Client: My target is ribosome-binding factor A from Bacteroidota, and my binder is a nanobody.

Target sequence: MYTKRQNKVSRMLQKEMALIFQSSGLSIRKEIMITVSLVRVSPDLSIAKVYLSIFAVGLEPLSSAAMEIKETALKEVNRHTIELRKKLAARVRNQLKAVPQIKFFLDDSIDYDENIENLINLK

Starting design: EVQLLESGGGEVQPGGSLRLSCAASGFTLGYYMMSWYRQAPGKQREWVSTISIGGITFYAESVKGRFTISRDNAKNTLYLQMSSLRAEDTAVYYCAKVRRSPGGPPTYQVSWGQGTLVTVKP

The two are predicted to dock like this:
Amino acid sequence: MYTKRQNKVSRMLQKEMALIFQSSGLSIRKEIMITVSLVRVSPDLSIAKVYLSIFAVGLEPLSSAAMEIKETALKEVNRHTIELRKKLAARVRNQLKAVPQIKFFLDDSIDYDENIENLINLK
Amino acid sequence: EVQLLESGGGEVQPGGSLRLSCAASGFTLGYYMMSWYRQAPGKQREWVSTISIGGITFYAESVKGRFTISRDNAKNTLYLQMSSLRAEDTAVYYCAKVRRSPGGPPTYQVSWGQGTLVTVKP
């Protein structure tokens, strides 16, 4: 169950990360679209899980080729975690005392336990 | 028990519109990636549209600008609004619930509905 502060920070980080992806050219590339689906921040605000929706244009979405492209794109985003976190810090430094560590995941890997309802309903 | 029930298919003239519905039961629709697929006679099933868990929509190039996927989480229902219909859109349309397979290699598990027939008259 998420606190009001966790929800507020998660929505703010979702917005700011989406803008960072758009401005850095990571949001839409030839044959790949990457968008931020949601952000899930820990109770102490130290870790933010950023769930990405990745779409491989021109491929059947459920094919193994599309899955490979999604996994490769995720690995590439994770290689830029330090840079992306620095950009996030610059955008939110007046709103947060400390910027959380960032981890990127595919949104089709999100946990479906009893608490998933609160995460999805934040949208 | 997971069930997907498509409805709203029928006969329509070229240029016409139809709205397909997919009523979901046995699961919460908004927690999953949901897709529409179609299969014309004698052809392989082809992807039409997807809505992600976060509500982001994607379309096959052949339907972009003409079809709109949406969902109503309160009604647990997925929709496909089709407009400017063409003869080549004639097919059985399937609703699909997609989840990542737990454990092992990254693959998808797909649950299919029974389909609803859309016929666009020549």

How does the nanobody sit?

Consultant: Its CDR3 holds a partly greasy, partly charged patch: binder V98 and Y108 meet target L62, while binder R100 pairs with target E71 and D108. Binder W47 and F58 cover target F55, and the CDR1 tyrosines lean on target Y112. Numbering is sequential along each chain, not an antibody scheme. All structures and binding effects here are predictions, not experimental results.

Client: Is binding gained or reduced with the binder mutations Y31R and R100S?

Consultant: Greatly reduced, by prediction. Binder Y31 originally rests on target Y112, and serine cannot replace R100's salt bridges. No reliable pose emerges. Lost charge pairing is a plausible cause, but either mutation could contribute.

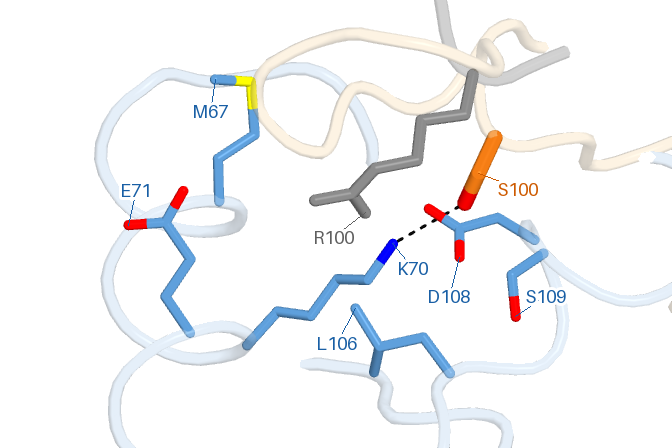
R100S near target M67, E71 and D108, with the old side chain gray, the new one orange and target residues blue. These views use one predicted model apiece and draw its polar contacts as dashes; the text counts only contacts that most of the models share.

Client: Does Y108L make it bind better?

Consultant: No, predicted binding is worse. The tyrosine lies against target L62 and M67 and hydrogen-bonds to target K70 and D108. Leucine is greasy but lacks the ring and hydroxyl, which may be why this design has no dependable placement.

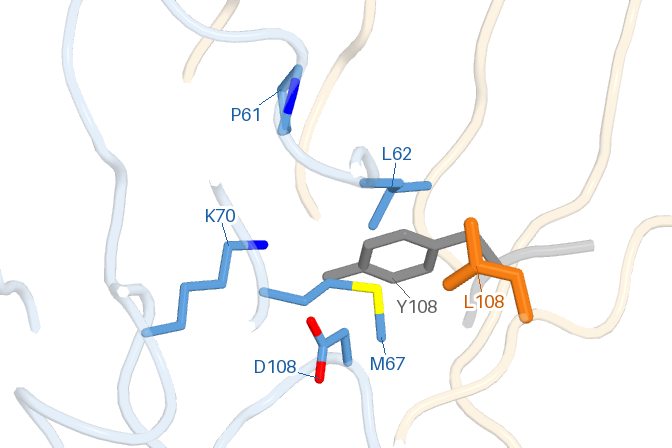
Y108L beside target L62, M67, K70 and D108.

Client: Tell me whether I53W with R100N raises, lowers or preserves binding.

Consultant: It lowers predicted binding sharply, and the pose is uncertain. Tryptophan adds bulk where binder I53 touches target I110, while asparagine removes the charge facing target E71 and D108. I cannot separate their effects.

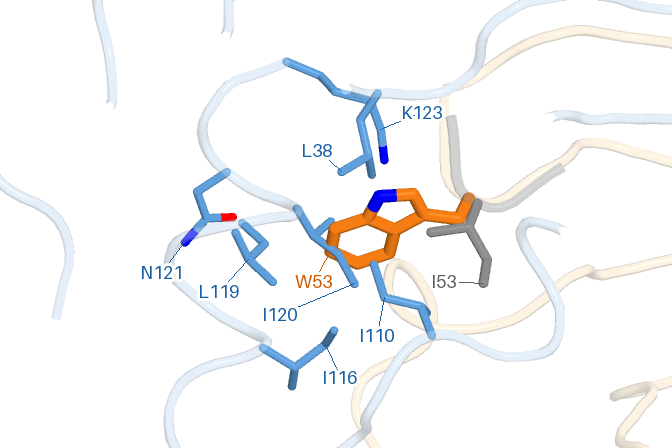
I53W laid onto the earlier design's pose, near target I110, I116 and I120.

Client: Is binding gained or reduced with V98I?

Consultant: Neither; it is predicted to be about the same. Both side chains touch target L62, so an extra carbon seems tolerated. The starting design remains the running best.

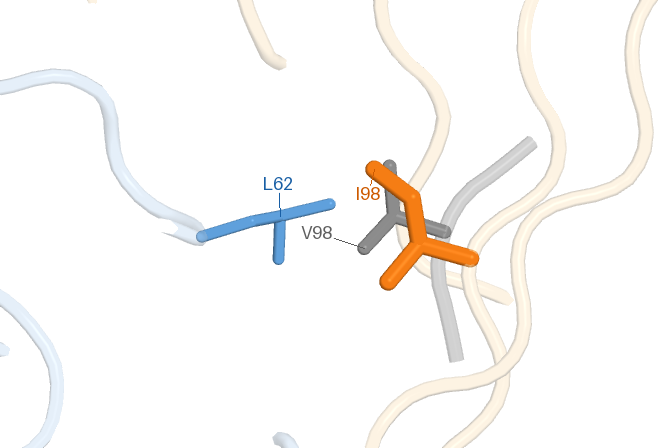
V98I beside target L62.

Client: Does V98W improve binding?

Consultant: No, it is expected to bind worse. Valine's contact with target L62 gives way to an unresolved pose. Since isoleucine fits, tryptophan is probably too large for the space.

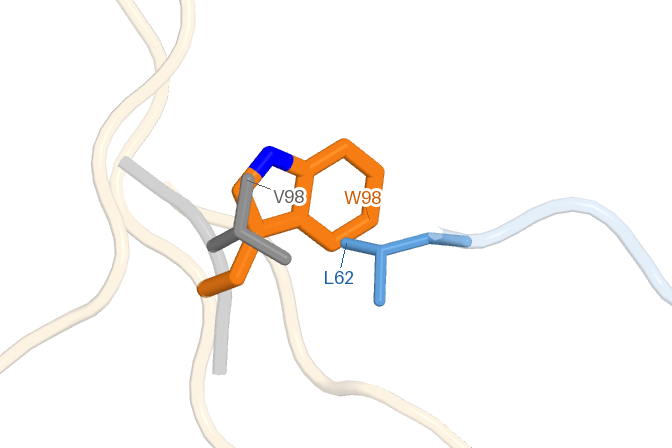
V98W beside target L62.

Client: Does I56L raise, lower or preserve binding?

Consultant: It preserves computed binding. Either isomer rests against target T35. Elsewhere, binder I53, R99 and P106 pick up target D107, D111 and E71 respectively, without evident benefit, so the mutation is not kept.

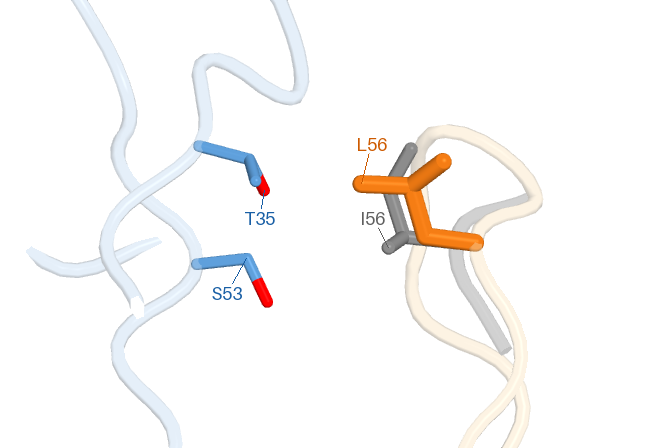
I56L near target T35 and S53.

Client: Is binding gained or reduced with S52R and Y108G?

Consultant: Heavily reduced in the prediction, with no trustworthy pose. Binder S52 only grazes target S37, S53 and D107, and arginine may crowd that spot. Glycine also removes the ring that meets target L62 and M67. Either could be responsible.

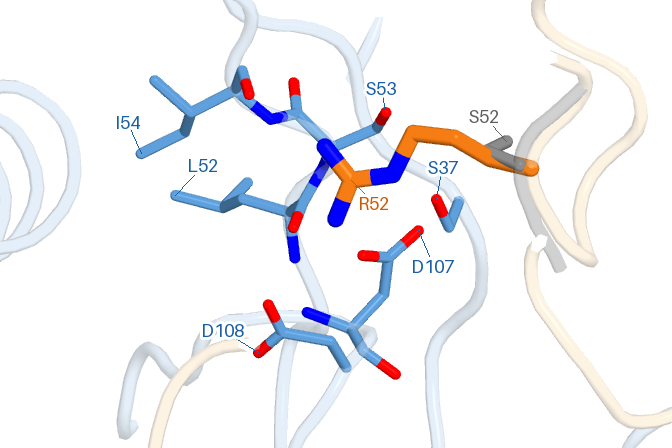
S52R laid onto the earlier design's pose, near target S37, S53 and D107.

Client: Quick question: do R100L and Y108W make it bind better?

Consultant: No, modelled binding is far worse, and the placement is unclear. Both original side chains make polar contacts with target D108. Leucine has no charge and tryptophan no hydroxyl, so together they may leave that acid poorly partnered.

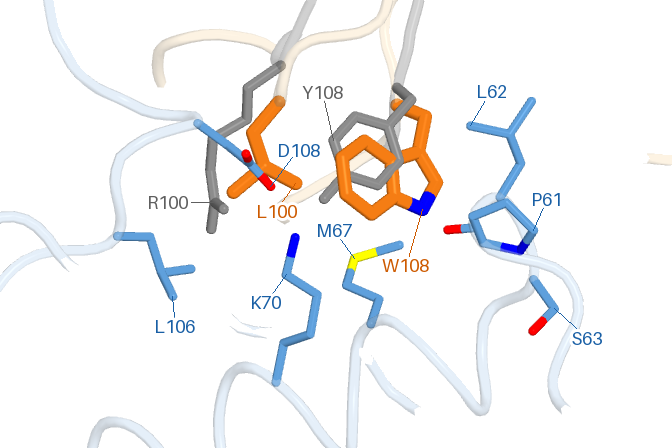
Y108W and R100L near target L62, M67, K70 and D108.

Client: Do Y31F and Y108P raise, lower or preserve binding?

Consultant: They lower predicted binding and leave the pose in doubt. Phenylalanine retains a ring that could meet target Y112, but proline cannot reproduce tyrosine's hydrogen bonds to target K70 and D108. That fits the Y108L result without clearing Y31F.

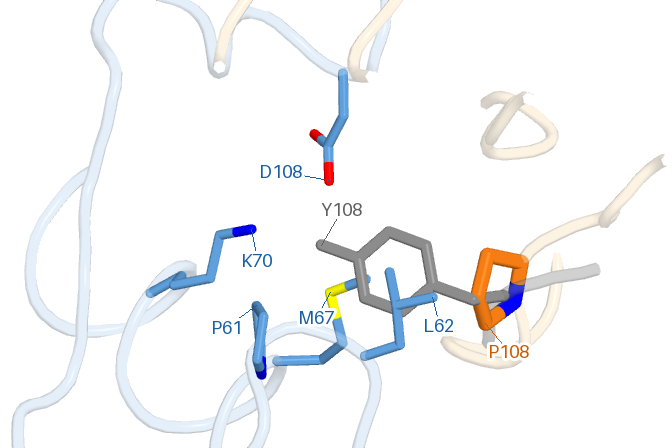
Y108P near target L62, M67, K70 and D108.

Client: Is binding gained or reduced with G30T and F58V?

Consultant: Gained, by a large predicted margin, and this design becomes the running best. Binder position 30 has no lasting target contact before or after, while valine keeps phenylalanine's contact with target F55. The pose shifts, bringing binder M33 onto target F55, P61 and L62. Meanwhile, binder Y37 leaves target L62, binder W47 leaves target F55, and binder R100 loses its bridge to target E71. The smaller valine may let the surfaces settle together, or threonine may reshape CDR1; neither is tested alone.

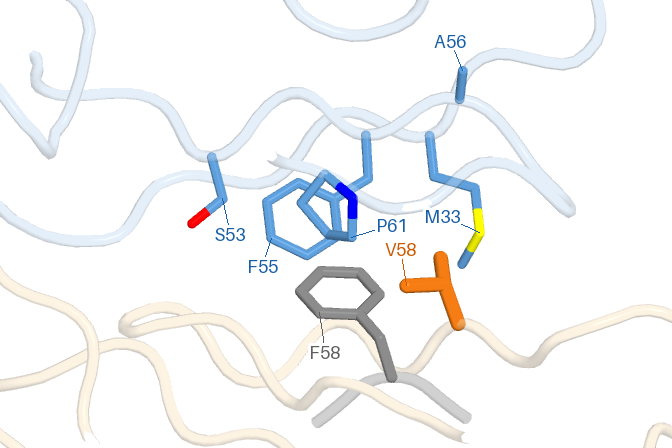
F58V near target M33, F55 and P61.

Client: On that background, does Y32T make it bind better?

Consultant: No, predicted binding falls. Tyrosine now hydrogen-bonds to target D113, whereas threonine, presumably too short, makes no consistent contact. Binder M33 also slips off target P61 and L62, although the bridge to target E71 returns.

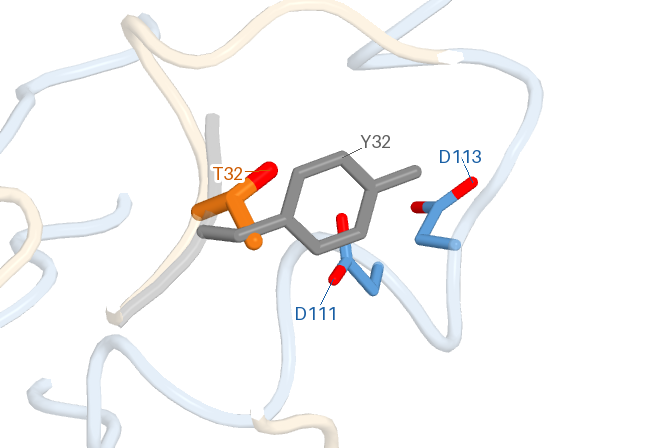
Y32T near target D111 and D113.

Client: Tell me whether G54T with I56M raises, lowers or preserves binding.

Consultant: It lowers expected binding. The backbone of binder G54 hydrogen-bonds to target S37 and S53; threonine instead bonds to target T35 and leans on S37. Methionine keeps most of isoleucine's contacts but misses target I34. Binder S52 and I53 lose their hold on target S53 and D107, though binder Y31 gains target E117 and I120. The pair seems to disturb CDR2's fit against the target's strands.

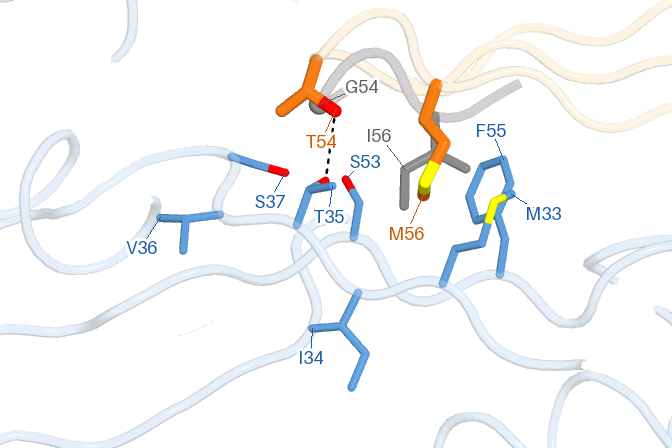
I56M and G54T near target I34, T35, S37, S53 and F55.

Client: Is binding gained or reduced with S52G?

Consultant: Gained, in the prediction, making this the running best. Serine hydrogen-bonds to target S53 and touches target F55. Glycine merely brushes that ring, and binder T50 loses contact with it too. These losses don't explain the gain; extra room or backbone freedom might.

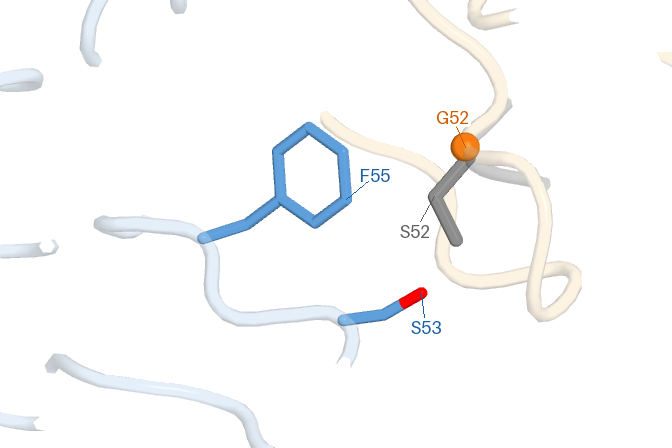
S52G beside target S53 and F55.

Client: Do binder mutations M33I and V98I improve binding?

Consultant: No, computed binding stays about the same, and the running best stands. Binder I33 keeps target F55 but gives up methionine's reach to P61 and L62. Binder position 98 still covers target L62, which may soften that loss.

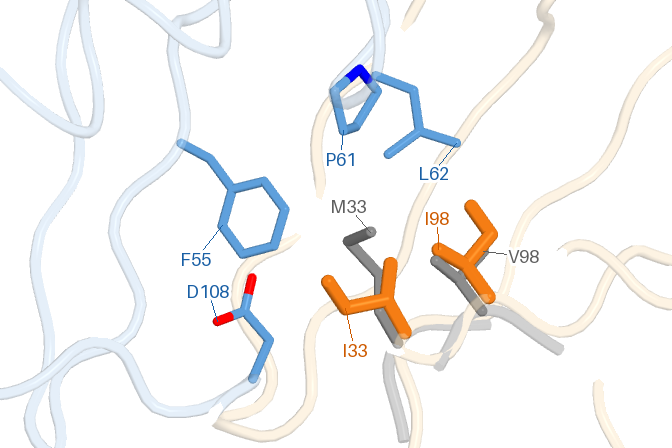
M33I and V98I near target F55, P61 and L62.

Client: Do Y31H and V98I raise, lower or preserve binding?

Consultant: They raise predicted binding, and both join the running best. Histidine rests on target Y112 as tyrosine does, isoleucine stays on target L62, and binder M33 lets go of that leucine. The contacts offer no clear reason. V98I is neutral in the starting design, which hints at histidine or the combination, but Y31H never appears alone.

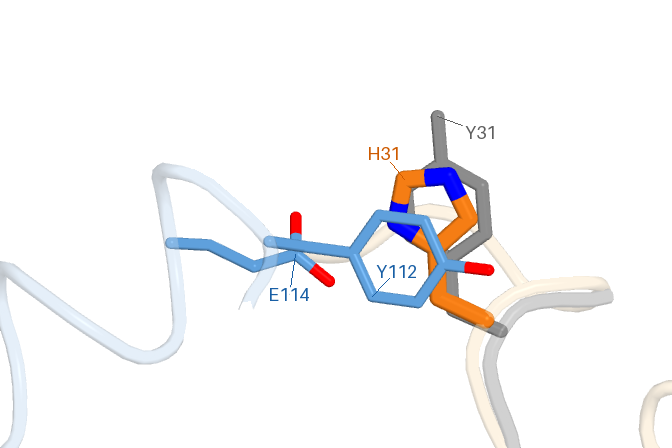
Y31H near target Y112 and E114.

Client: Is binding gained or reduced with Y32P and G52A?

Consultant: Greatly reduced, as modelled. Binder Y32 by now lies against target E114 and hydrogen-bonds to it; proline finds no regular partner. Alanine presses on target F55 and binder I53 gains target S37, but binder G54 loses its backbone bonds to target S37 and S53. Both loops may suffer, in unknown proportions.

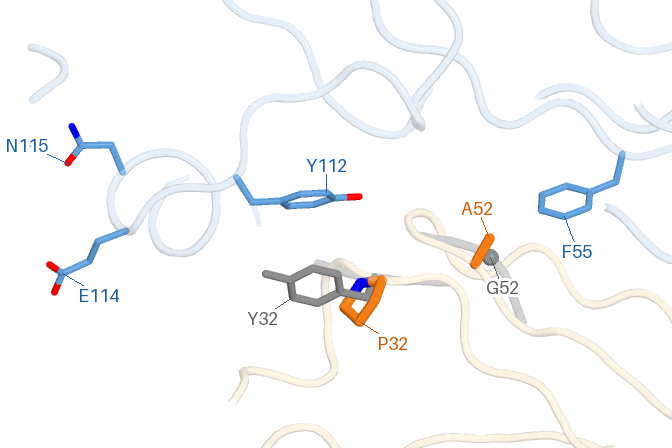
G52A and Y32P near target F55, Y112 and E114.

Client: Do I53R and P106K make it bind better?

Consultant: No, it is predicted to bind worse. Arginine keeps isoleucine's contact with target D107, bonds to that residue's backbone and reaches target I110. Lysine skims target M67 and E71, where proline has no stable contact. The added contacts don't account for the decline; burying charge or loosening CDR3 could.

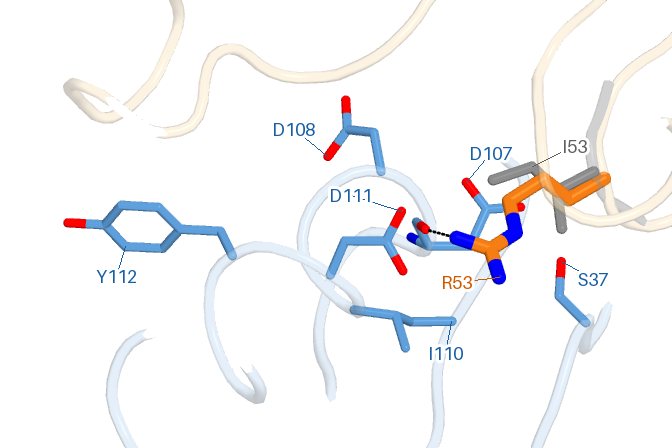
I53R near target S37, D107 and I110.

Client: Do V58W and P106N raise, lower or preserve binding?

Consultant: They lower expected binding steeply. Tryptophan keeps target F55, adds target P61 and bonds to the backbone of target L59, while asparagine meets target M67. However, binder M33 leaves target F55, binder G54 loses its bond to target S53, and binder I56 leaves target M33. Bulk at position 58 may pry CDR2 away, though losing the proline could also matter.

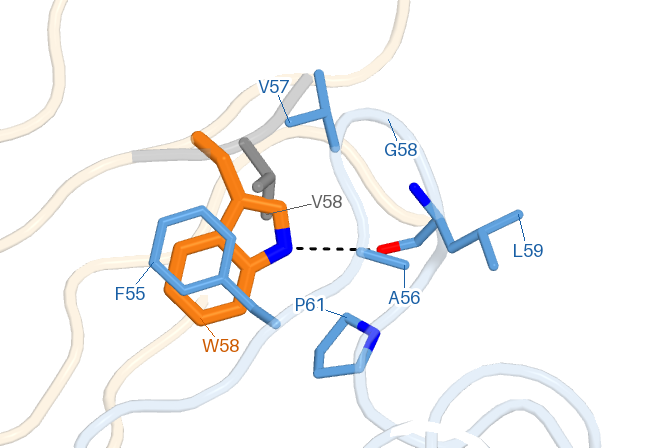
V58W near target F55, L59 and P61.

Client: Which design is best overall?

Consultant: The one carrying G30T, Y31H, S52G, F58V and V98I. It is predicted to bind far better than the start, with a confidently modelled interface.

Final design: EVQLLESGGGEVQPGGSLRLSCAASGFTLTHYMMSWYRQAPGKQREWVSTIGIGGITVYAESVKGRFTISRDNAKNTLYLQMSSLRAEDTAVYYCAKIRRSPGGPPTYQVSWGQGTLVTVKP

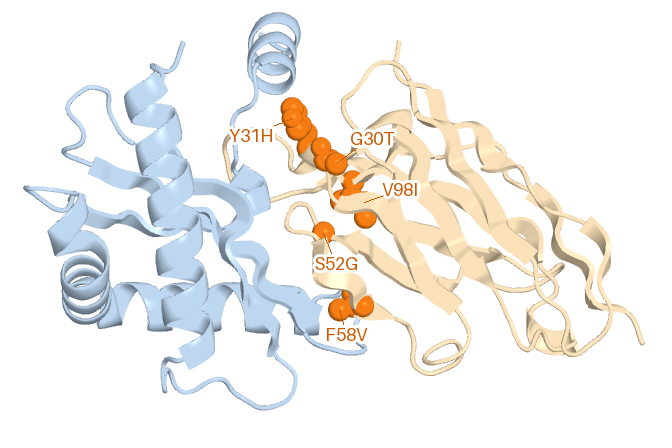
The whole final complex, with the target pale blue, the binder pale orange and side chains that differ from the start as orange spheres.

Client: What does this target want from a binder?

Consultant: In CDR3, the predictions favor tyrosine at 108, covering target L62 and M67 while hydrogen-bonding to target D108. Arginine at binder 100 pairs with that same acid, although its replacements all come with other mutations. Binder 98 suits valine or isoleucine against target L62.

In CDR2, they favor a compact surface: glycine at 52, glycine at 54 for backbone bonds to target S37 and S53, an aliphatic residue at 56 across the strands, and valine at 58 beside target F55, a benefit seen only together with G30T. Nearby, binder M33 meets target F55 and P61, and framework Y37 and W47 hold the target loop around E60. In CDR1, histidine at 31 rests on target Y112, and tyrosine at 32 reaches target E114.

They argue against tryptophan at binder 98, shortening binder Y32 and replacing binder Y108. Less certainly, they also disfavor removing R100's charge or enlarging CDR2 side chains, even when that adds contacts.